Antibody variants against a bacterial PadR domain protein

The target was a bacterial transcription regulator PadR N-terminal domain-containing protein: MDYKQEPLTPAVFYILLALSIKERHGYDIMKQVEADSHGQVKMGPGTLYGSIKRMLDVGLIVEVDNIKDSRRKFYSLTKKGQKYLSAEIKRYSEVVNLAKNRKLLGVGNLDFGV

The starting antibody Fv, numbered sequentially along each chain, was: VH: QVQLQESGPGLVKPSETLSLTCTVSGFSIKSDDWHWVRQAPGKGLEWLGVIDGSGRPAYNTPFTSRLTISVDTSKNQFSLKLSSVTAADTAVYYCARGDHVRGLHWGQGTLVTVSS VL: EIVLTQSPDFQSVTPKEKVTITCRASQSVSERLHWYQQKPDQSPKLLIKFADDLESGIPSRFSGSGSGTDFTLTINSLEAEDAATYYCQQNIGFPYTFGQGTKLEIK

Here is the predicted structure of the unmutated complex.
């Protein structure tokens, strides 16, 4: 088990998640992130492309040509990006299991002994 | 079983148009990307272009002025037209299925000879 | 356009030997490099996708490795049916391109 990977920011996580099923151009990523997060992660174009630039620089995604629109840049996960996404999903799964063991997911109400 | 079958004339005269059809069996042409690749006798593989199910094509640069790829969803077919052919266009022509998550899956190929 | 250069062009091989074929790209193709087998008078068949993902139905003696510009196809214990020409192919950018091919023959 390699725990040297730091937790992903919500933006990075949802961008990787949006790219997990197909290559997407930036606007399509932005829409998918908002949909997948139920509106809780919203990015303007500047924030989106800033995240994309950093993710390109560290090798989590790569630019690819795509037939659907030759004028726009499409992005695809690399194997490193897939590994990071899988590791973060595992981290969330472990957090959910911890909450179950502490009985925080039970009857829907959290009662701290008041 | 998914199958791809090329069809068309095996002999084409110089300066005329080479026309081939690929018939797709076992699934809908709408969902994937559809490629043409050729191989001159004794030579390597040359990618010609691709079209998606909505009819958007991309072509290899030397062919942009002579090559047309089209799709006919009602017949579940896609086709190639290469105009102004010469002997250099003699090759086995393959159609292939592909998309962003897979490599190419090839038809059987058909030899087209350009000769007077 | 991205040039893929294979090595060797030709190799005469003995059954049971380990065979290594390389593909070098003129610029990075990331992991978007695929390998095909073509037997005489047949169409190419996909062996390995995305550098190291073995296609379903392909024997486990075939493996792939590499990323960026340098890629390798390995046949760990050659069988007589593996006599064929092998091609690498990139799909990171248009035009898609193939290596020139590596022909394997049985001694």
């Amino acid at each position: 088990m390699d725990y040297k990977q730091e937790p992903l920011t919500p933006a990075v996580f949802y961008i990787l998640l949006a790219l997990s099923i197909k290559e997407r151009h930036g606007y399509d990523i932005m829409k998918q992130v908002e949909a997948d997060s139920h509106g809780q992660v919203k990015m303007g174009p500047g924030t989106l492309y800033g995240s994309i630039k950093r993710m390109l620089d560290v090798g989590l995604i790569v630019e690819v040509d795509n037939i659907k629109d030759s004028r726009r840049k499409f992005y695809s996960l690399t194997k490193k990006g897939q590994k990071y996404l899988s590791a973060e999903i595992k981290r969330y799964s472990e957090v959910v299991n911890l909450a179950k063991n502490r009985k925080l997911l039970g009857v829907g109400n959290l009662d701290f002994g008041v | 079983q998914v199958q791809l079958q090329e069809s068309g004339p095996g002999l084409v005269k110089p300066s005329e148009t080479l026309s081939l059809t690929c018939t797709v069996s076992g699934f809908s042409i709408k969902s994937d990307d559809w490629h043409w690749v050729r191989q001159a006798p004794g030579k390597g593989l040359e990618w010609l272009g691709v079209i998606d199910g909505s009819g958007r094509p991309a072509y290899n640069t030397p062919f942009t002025s002579r090559l047309t790829i089209s799709v006919d969803t009602s017949k579940n077919q896609f086709s190639l037209k290469l105009s102004s052919v010469t002997a250099a266009d003699t090759a086995v022509y393959y159609c292939a299925r592909g998309d962003h998550v897979r490599g190419l899956h090839w038809g059987q190929g058909t030899l087209v000879t350009v000769s007077s | 356009e991205i040039v893929l250069t294979q090595s060797p062009d030709f190799q005469s091989v003995t059954p049971k030997e380990k065979v290594t074929i390389t593909c070098r790209a003129s610029q990075s193709v990331s992991e978007r490099l695929h390998w095909y087998q073509q037997k005489p008078d047949q169409s190419p068949k996909l062996l390995i996708k995305f550098a190291d993902d073995l296609e379903s139905g392909i024997p486990s003696r075939f493996s792939g490795s590499g990323s960026g510009t340098d890629f390798t196809l390995t046949i760990n214990s050659l069988e007589a049916e593996d006599a064929a020409t092998y091609y690498c192919q990139q799909n990171i950018g248009f035009p898609y391109t193939f290596g020139q091919g590596t022909k394997l023959e049985i001694k």

The structures here were computed rather than measured, so every effect on binding should be read as a prediction.

1. The first round changed light glutamate 31 to tyrosine and light phenylalanine 50 to glutamine, and was predicted to diminish binding sharply. Light Glu31 had rested against target Thr78 and Lys79, and both original residues had hydrogen-bonded to that lysine. The variant could not be placed reliably on the target, and the start remained the working design.

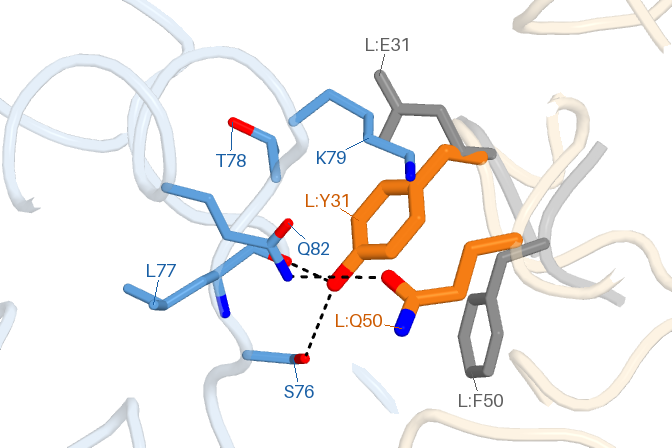
Light glutamate 31 to tyrosine and phenylalanine 50 to glutamine near target Thr78 and Lys79, with old side chains gray, new ones orange and target residues blue. Dashes in these pictures mark polar contacts in a single prediction; the text counts only contacts that most of the models share.

2. Changing heavy histidine 100 to glutamine and light glycine 93 to arginine was predicted to boost binding. Heavy Gln100 stayed against target Glu23 but left Lys22. Where the glycine had only grazed target Asp65, light Arg93 lay against target Glu63 and hydrogen-bonded to its backbone, while light Ile92 gained contact with target Val64. A broader hold on this strand may explain the gain. Both replacements entered the working design.

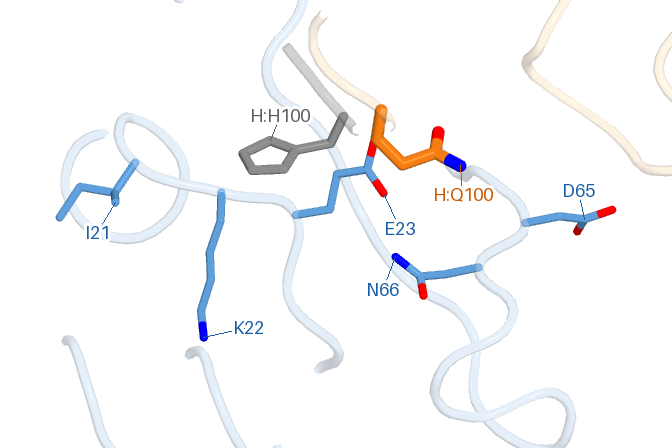
Heavy histidine 100 to glutamine, beside target Lys22 and Glu23.

3. A variant taking heavy aspartate 52 to alanine and light serine 30 to glycine underperformed in silico. The alanine still met target Ile67, while the glycine gave up faint contacts with target Val62 and Thr78. These small differences did not clearly explain the result, and neither replacement was kept.

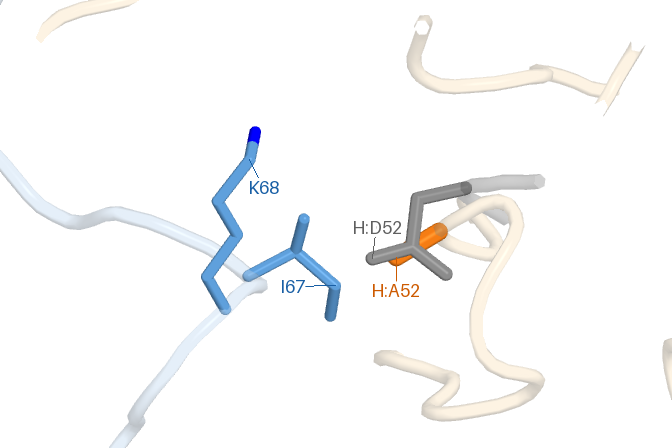
Heavy aspartate 52 to alanine, with target Ile67 and Lys68.

4. Heavy arginine 56 to aspartate, paired with light isoleucine 92 to histidine, underperformed badly in silico and was dropped. The arginine had engaged target Lys68, and the isoleucine target Val64 and the Asp65 backbone. No dependable model of the complex emerged, so the loss could not be assigned to either site.

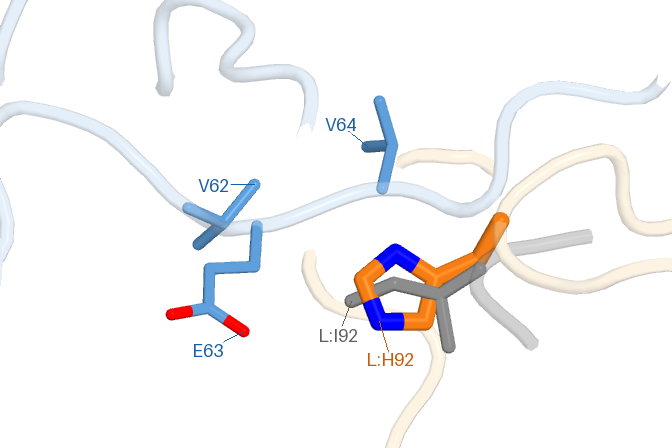
Light isoleucine 92 to histidine, alongside target Val62 to Val64.

5. Next came heavy aspartate 52 to glutamate and light arginine 93 to tyrosine, which were predicted to diminish binding greatly. The original residues had touched target Ile67 and Glu63, respectively. The variant's position on the target was too uncertain to interpret, and the working design stood.

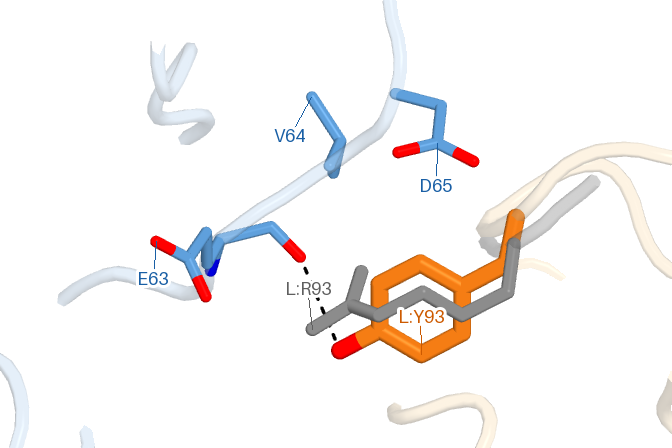
Light arginine 93 to tyrosine, near target Glu63 to Asp65.

6. On its own, light serine 30 to arginine underperformed severely in silico and was discarded. The small serine had only brushed target Val62 and Thr78. A long, positive side chain may fit poorly there, although no reliable complex was available to show it.

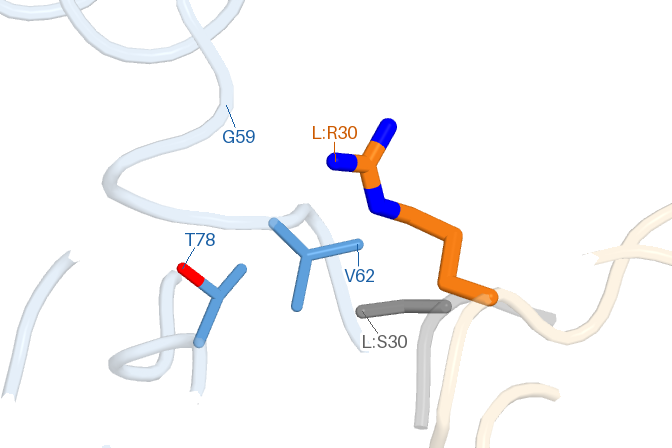
Light serine 30 to arginine, with target Val62 and Thr78.

7. The single replacement of heavy valine 101 to lysine was predicted to boost binding. The valine, in CDR-H3, had made no lasting target contact. Lysine lay against target Glu23, formed a salt bridge with it and hydrogen-bonded to the target Asp65 backbone. Its length and positive tip probably let it reach partners that a short hydrocarbon could not. Elsewhere, light Glu31 gained packing on target Thr78, and light Arg32 left target Val64. Heavy Lys101 joined the working design.

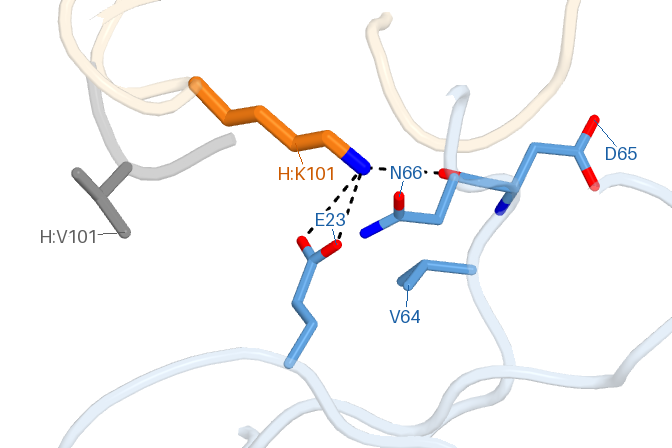
Heavy valine 101 to lysine, beside target Glu23 and Asp65.

8. Light phenylalanine 50 to leucine and light phenylalanine 94 to tryptophan together underperformed in silico. Both preserved the earlier contacts, leucine adding packing on target Lys79, and light Arg93 gained a salt bridge to target Glu63. However, heavy Lys101 lost its hold on target Glu23 and Asp65, which may have outweighed those additions. The pair was set aside.

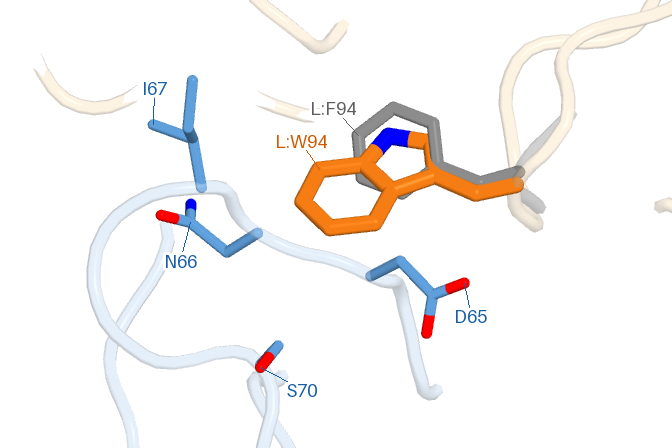
Light phenylalanine 94 to tryptophan, near target Asp65 to Ile67.

9. With heavy proline 57 to alanine and light arginine 93 to histidine, the antibody outperformed the working design in silico and took its place. Heavy position 57 only skimmed target Ile67 before and after. Light His93 traded a hydrogen bond to the target Glu63 backbone for packing and a hydrogen bond with target Asp65. A compact polar ring may suit that acidic residue, though removing the proline could also have helped.

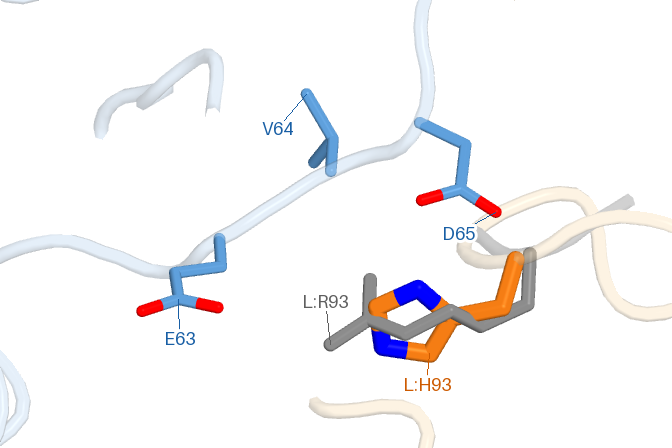
Light arginine 93 to histidine, with target Glu63 to Asp65.

10. This round changed heavy lysine 101 to leucine and light phenylalanine 50 to histidine, and was predicted to diminish binding steeply. The histidine kept the main-chain hydrogen bond to target Lys79. The leucine, with neither charge nor a side-chain donor, lost target Glu23 and Asp65 and merely grazed Ile21, which seemed the likelier cause. Neither was retained.

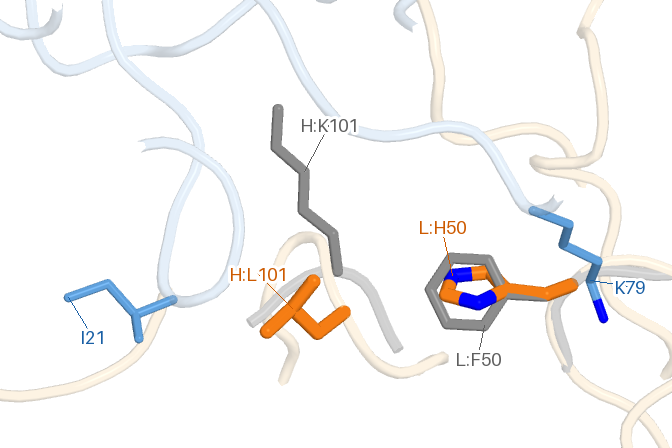
Heavy lysine 101 to leucine and light phenylalanine 50 to histidine near target Ile21 and Lys79, with the old binder overlaid on the new pose.

11. Combining heavy valine 50 to tyrosine with light aspartate 53 to glutamine gave a variant that underperformed by a wide margin in silico and was rejected. Tyrosine still contacted target Ile67, but neutral glutamine lost the salt bridge to target Lys79, and light Glu31 slipped off target Thr78. The missing charge pair plausibly mattered, as might the tyrosine's bulk.

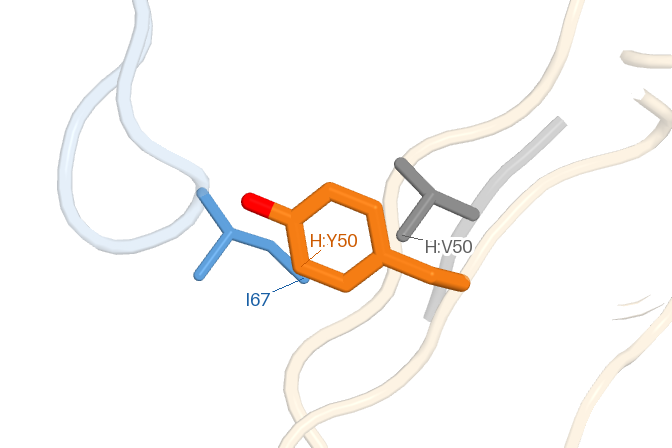
Heavy valine 50 to tyrosine, beside target Ile67.

12. Light phenylalanine 94 to proline, tested alone, was predicted to diminish binding drastically and was not kept. Phenylalanine had covered target Asp65, Asn66 and Ile67 while its backbone hydrogen-bonded to Asp65. Proline lacks both the aromatic ring and a backbone NH, a reasonable explanation, though the variant had no trustworthy placement.

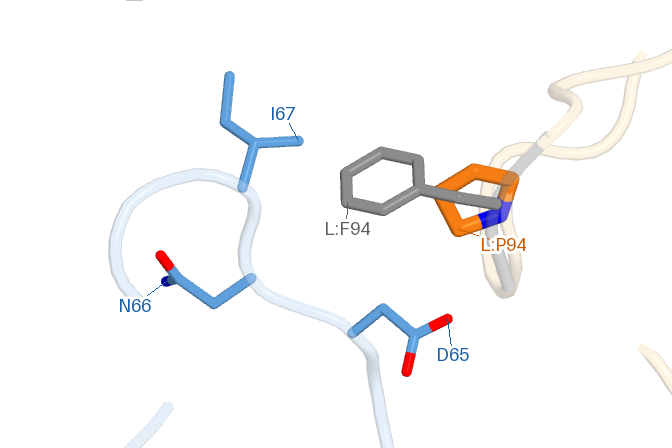
Light phenylalanine 94 to proline, alongside target Asp65 to Ile67.

13. Heavy aspartate 33 to tyrosine and heavy aspartate 52 to asparagine jointly underperformed in silico, leaving the working design unchanged. Both new residues lay against target Ile67, and the tyrosine added a hydrogen bond to target Asn66. Meanwhile, heavy Lys101 exchanged target Glu23 and Asp65 for the target Ser20 backbone, possibly a poor trade.

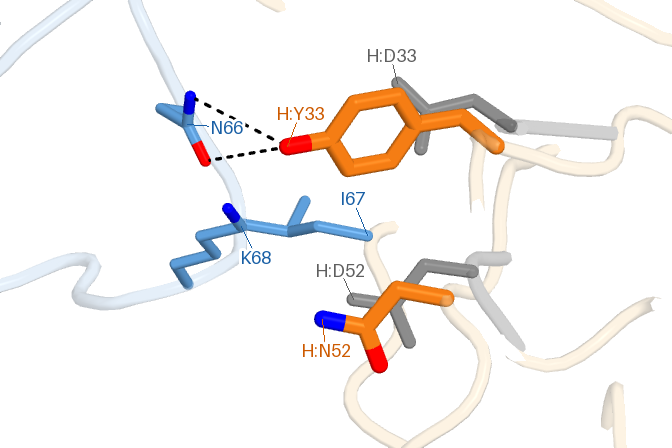
Heavy aspartate 33 to tyrosine and aspartate 52 to asparagine, near target Asn66 to Lys68.

14. Switching heavy arginine 56 to tyrosine and light phenylalanine 50 to glutamate was predicted to diminish binding. Tyrosine maintained contact with target Ile67 and Lys68, and glutamate added packing on target Lys79 without a salt bridge. The cost may have arisen elsewhere, as heavy Asp52 left target Ile67 and heavy Lys101 left target Glu23. Both replacements were dropped.

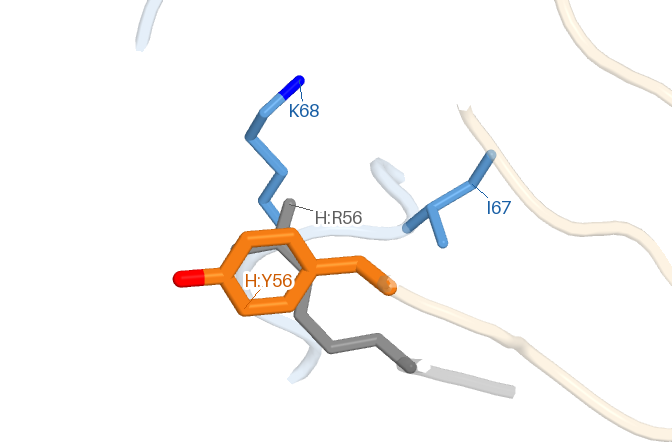
Heavy arginine 56 to tyrosine, with target Ile67 and Lys68.

15. The pairing of light histidine 93 to glycine and light phenylalanine 94 to leucine underperformed in silico and went no further. Glycine lost the hydrogen bond and close fit to target Asp65, and leucine no longer reached target Asn66. The smaller side chains apparently covered this loop less well, and heavy Lys101 also lost its salt bridge.

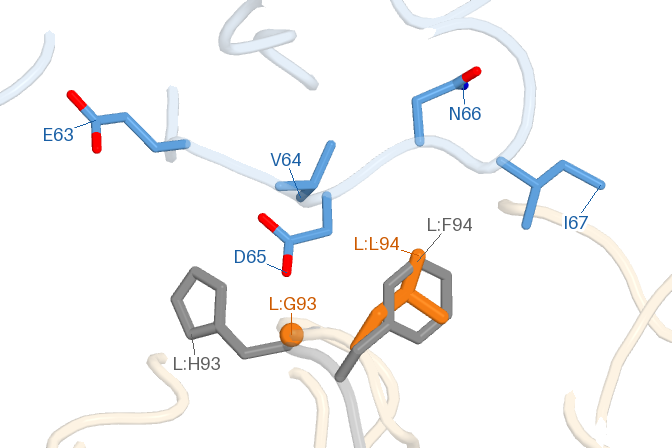
Light histidine 93 to glycine and phenylalanine 94 to leucine, beside target Glu63 to Ile67.

16. By itself, heavy arginine 56 to threonine was predicted to diminish binding. The shorter residue touched target Ile67 but not Lys68, which instead formed a salt bridge with heavy Asp52. Heavy Lys101 let go of target Glu23 and Asp65, and the new bridge seemingly did not compensate. The arginine stayed.

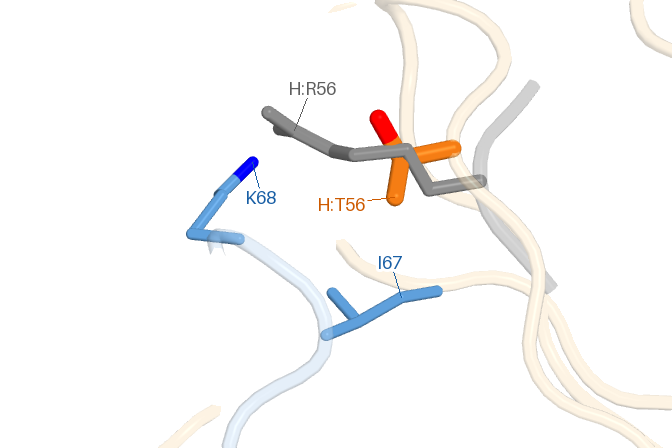
Heavy arginine 56 to threonine, near target Ile67 and Lys68.

17. Light glutamate 31 to aspartate with light phenylalanine 50 to valine underperformed in silico and was not adopted. The shorter acid kept its hydrogen bond to target Lys79 but no longer packed there, while valine did the reverse. Heavy Lys101 again lost its partners, so several losses may have contributed.

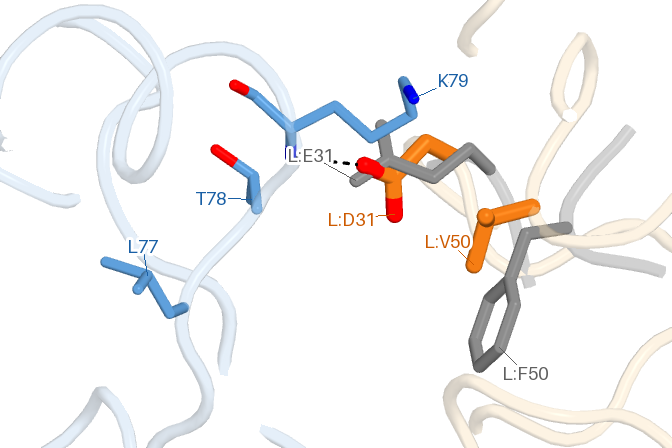
Light glutamate 31 to aspartate and phenylalanine 50 to valine, with target Leu77 to Lys79.

18. Changing light isoleucine 92 to tyrosine was predicted to diminish binding strongly. Tyrosine still met target Val64, but the backbone-to-backbone hydrogen bond with target Asp65 gave way to a bond to the Glu63 backbone. Heavy Asp52 and Arg56 also left target Ile67, suggesting that the larger ring shifted the interface. The isoleucine was retained.

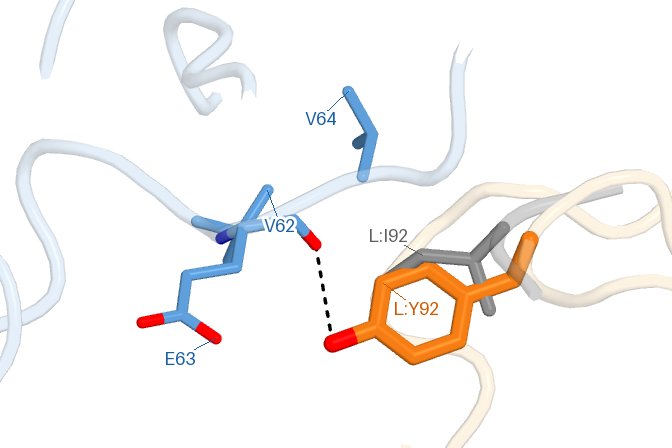
Light isoleucine 92 to tyrosine, alongside target Val62 to Val64.

The best design overall was that of round 9, carrying heavy Ala57, Gln100 and Lys101 and light His93. It far outperformed the start in silico, and its sequence was: VH: QVQLQESGPGLVKPSETLSLTCTVSGFSIKSDDWHWVRQAPGKGLEWLGVIDGSGRAAYNTPFTSRLTISVDTSKNQFSLKLSSVTAADTAVYYCARGDQKRGLHWGQGTLVTVSS VL: EIVLTQSPDFQSVTPKEKVTITCRASQSVSERLHWYQQKPDQSPKLLIKFADDLESGIPSRFSGSGSGTDFTLTINSLEAEDAATYYCQQNIHFPYTFGQGTKLEIK

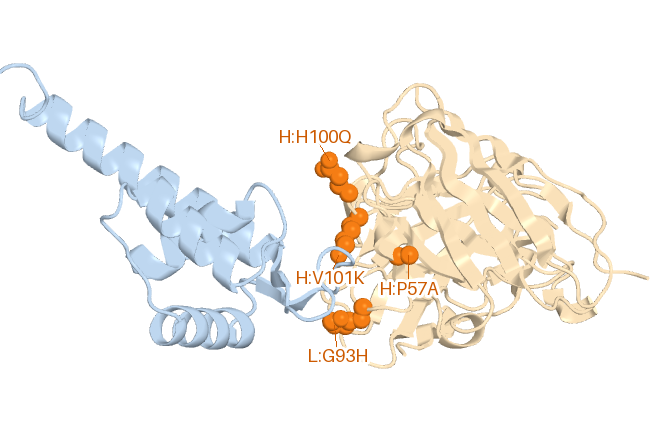
The final complex, with the target pale blue, the binder pale orange and side chains that differ from the start as orange spheres.

The predictions favored complementary charges: a long, positive side chain at heavy 101 joining light Arg32 at target Glu23, and acids at light 31, 52 and 53 around target Lys79. Along target Val64 to Lys68, they favored a branched hydrocarbon at light 92, a hydrogen-bonding histidine at light 93 and phenylalanine at light 94, with the backbone bonds to target Asp65 intact. Heavy Val50, Asp52 and the long Arg56 completed the packing around target Ile67. Single replacements argued against arginine at light 30, tyrosine at light 92, proline at light 94 and threonine at heavy 56. Added contacts brought no predicted benefit in any variant that lost the salt bridge between heavy Lys101 and target Glu23.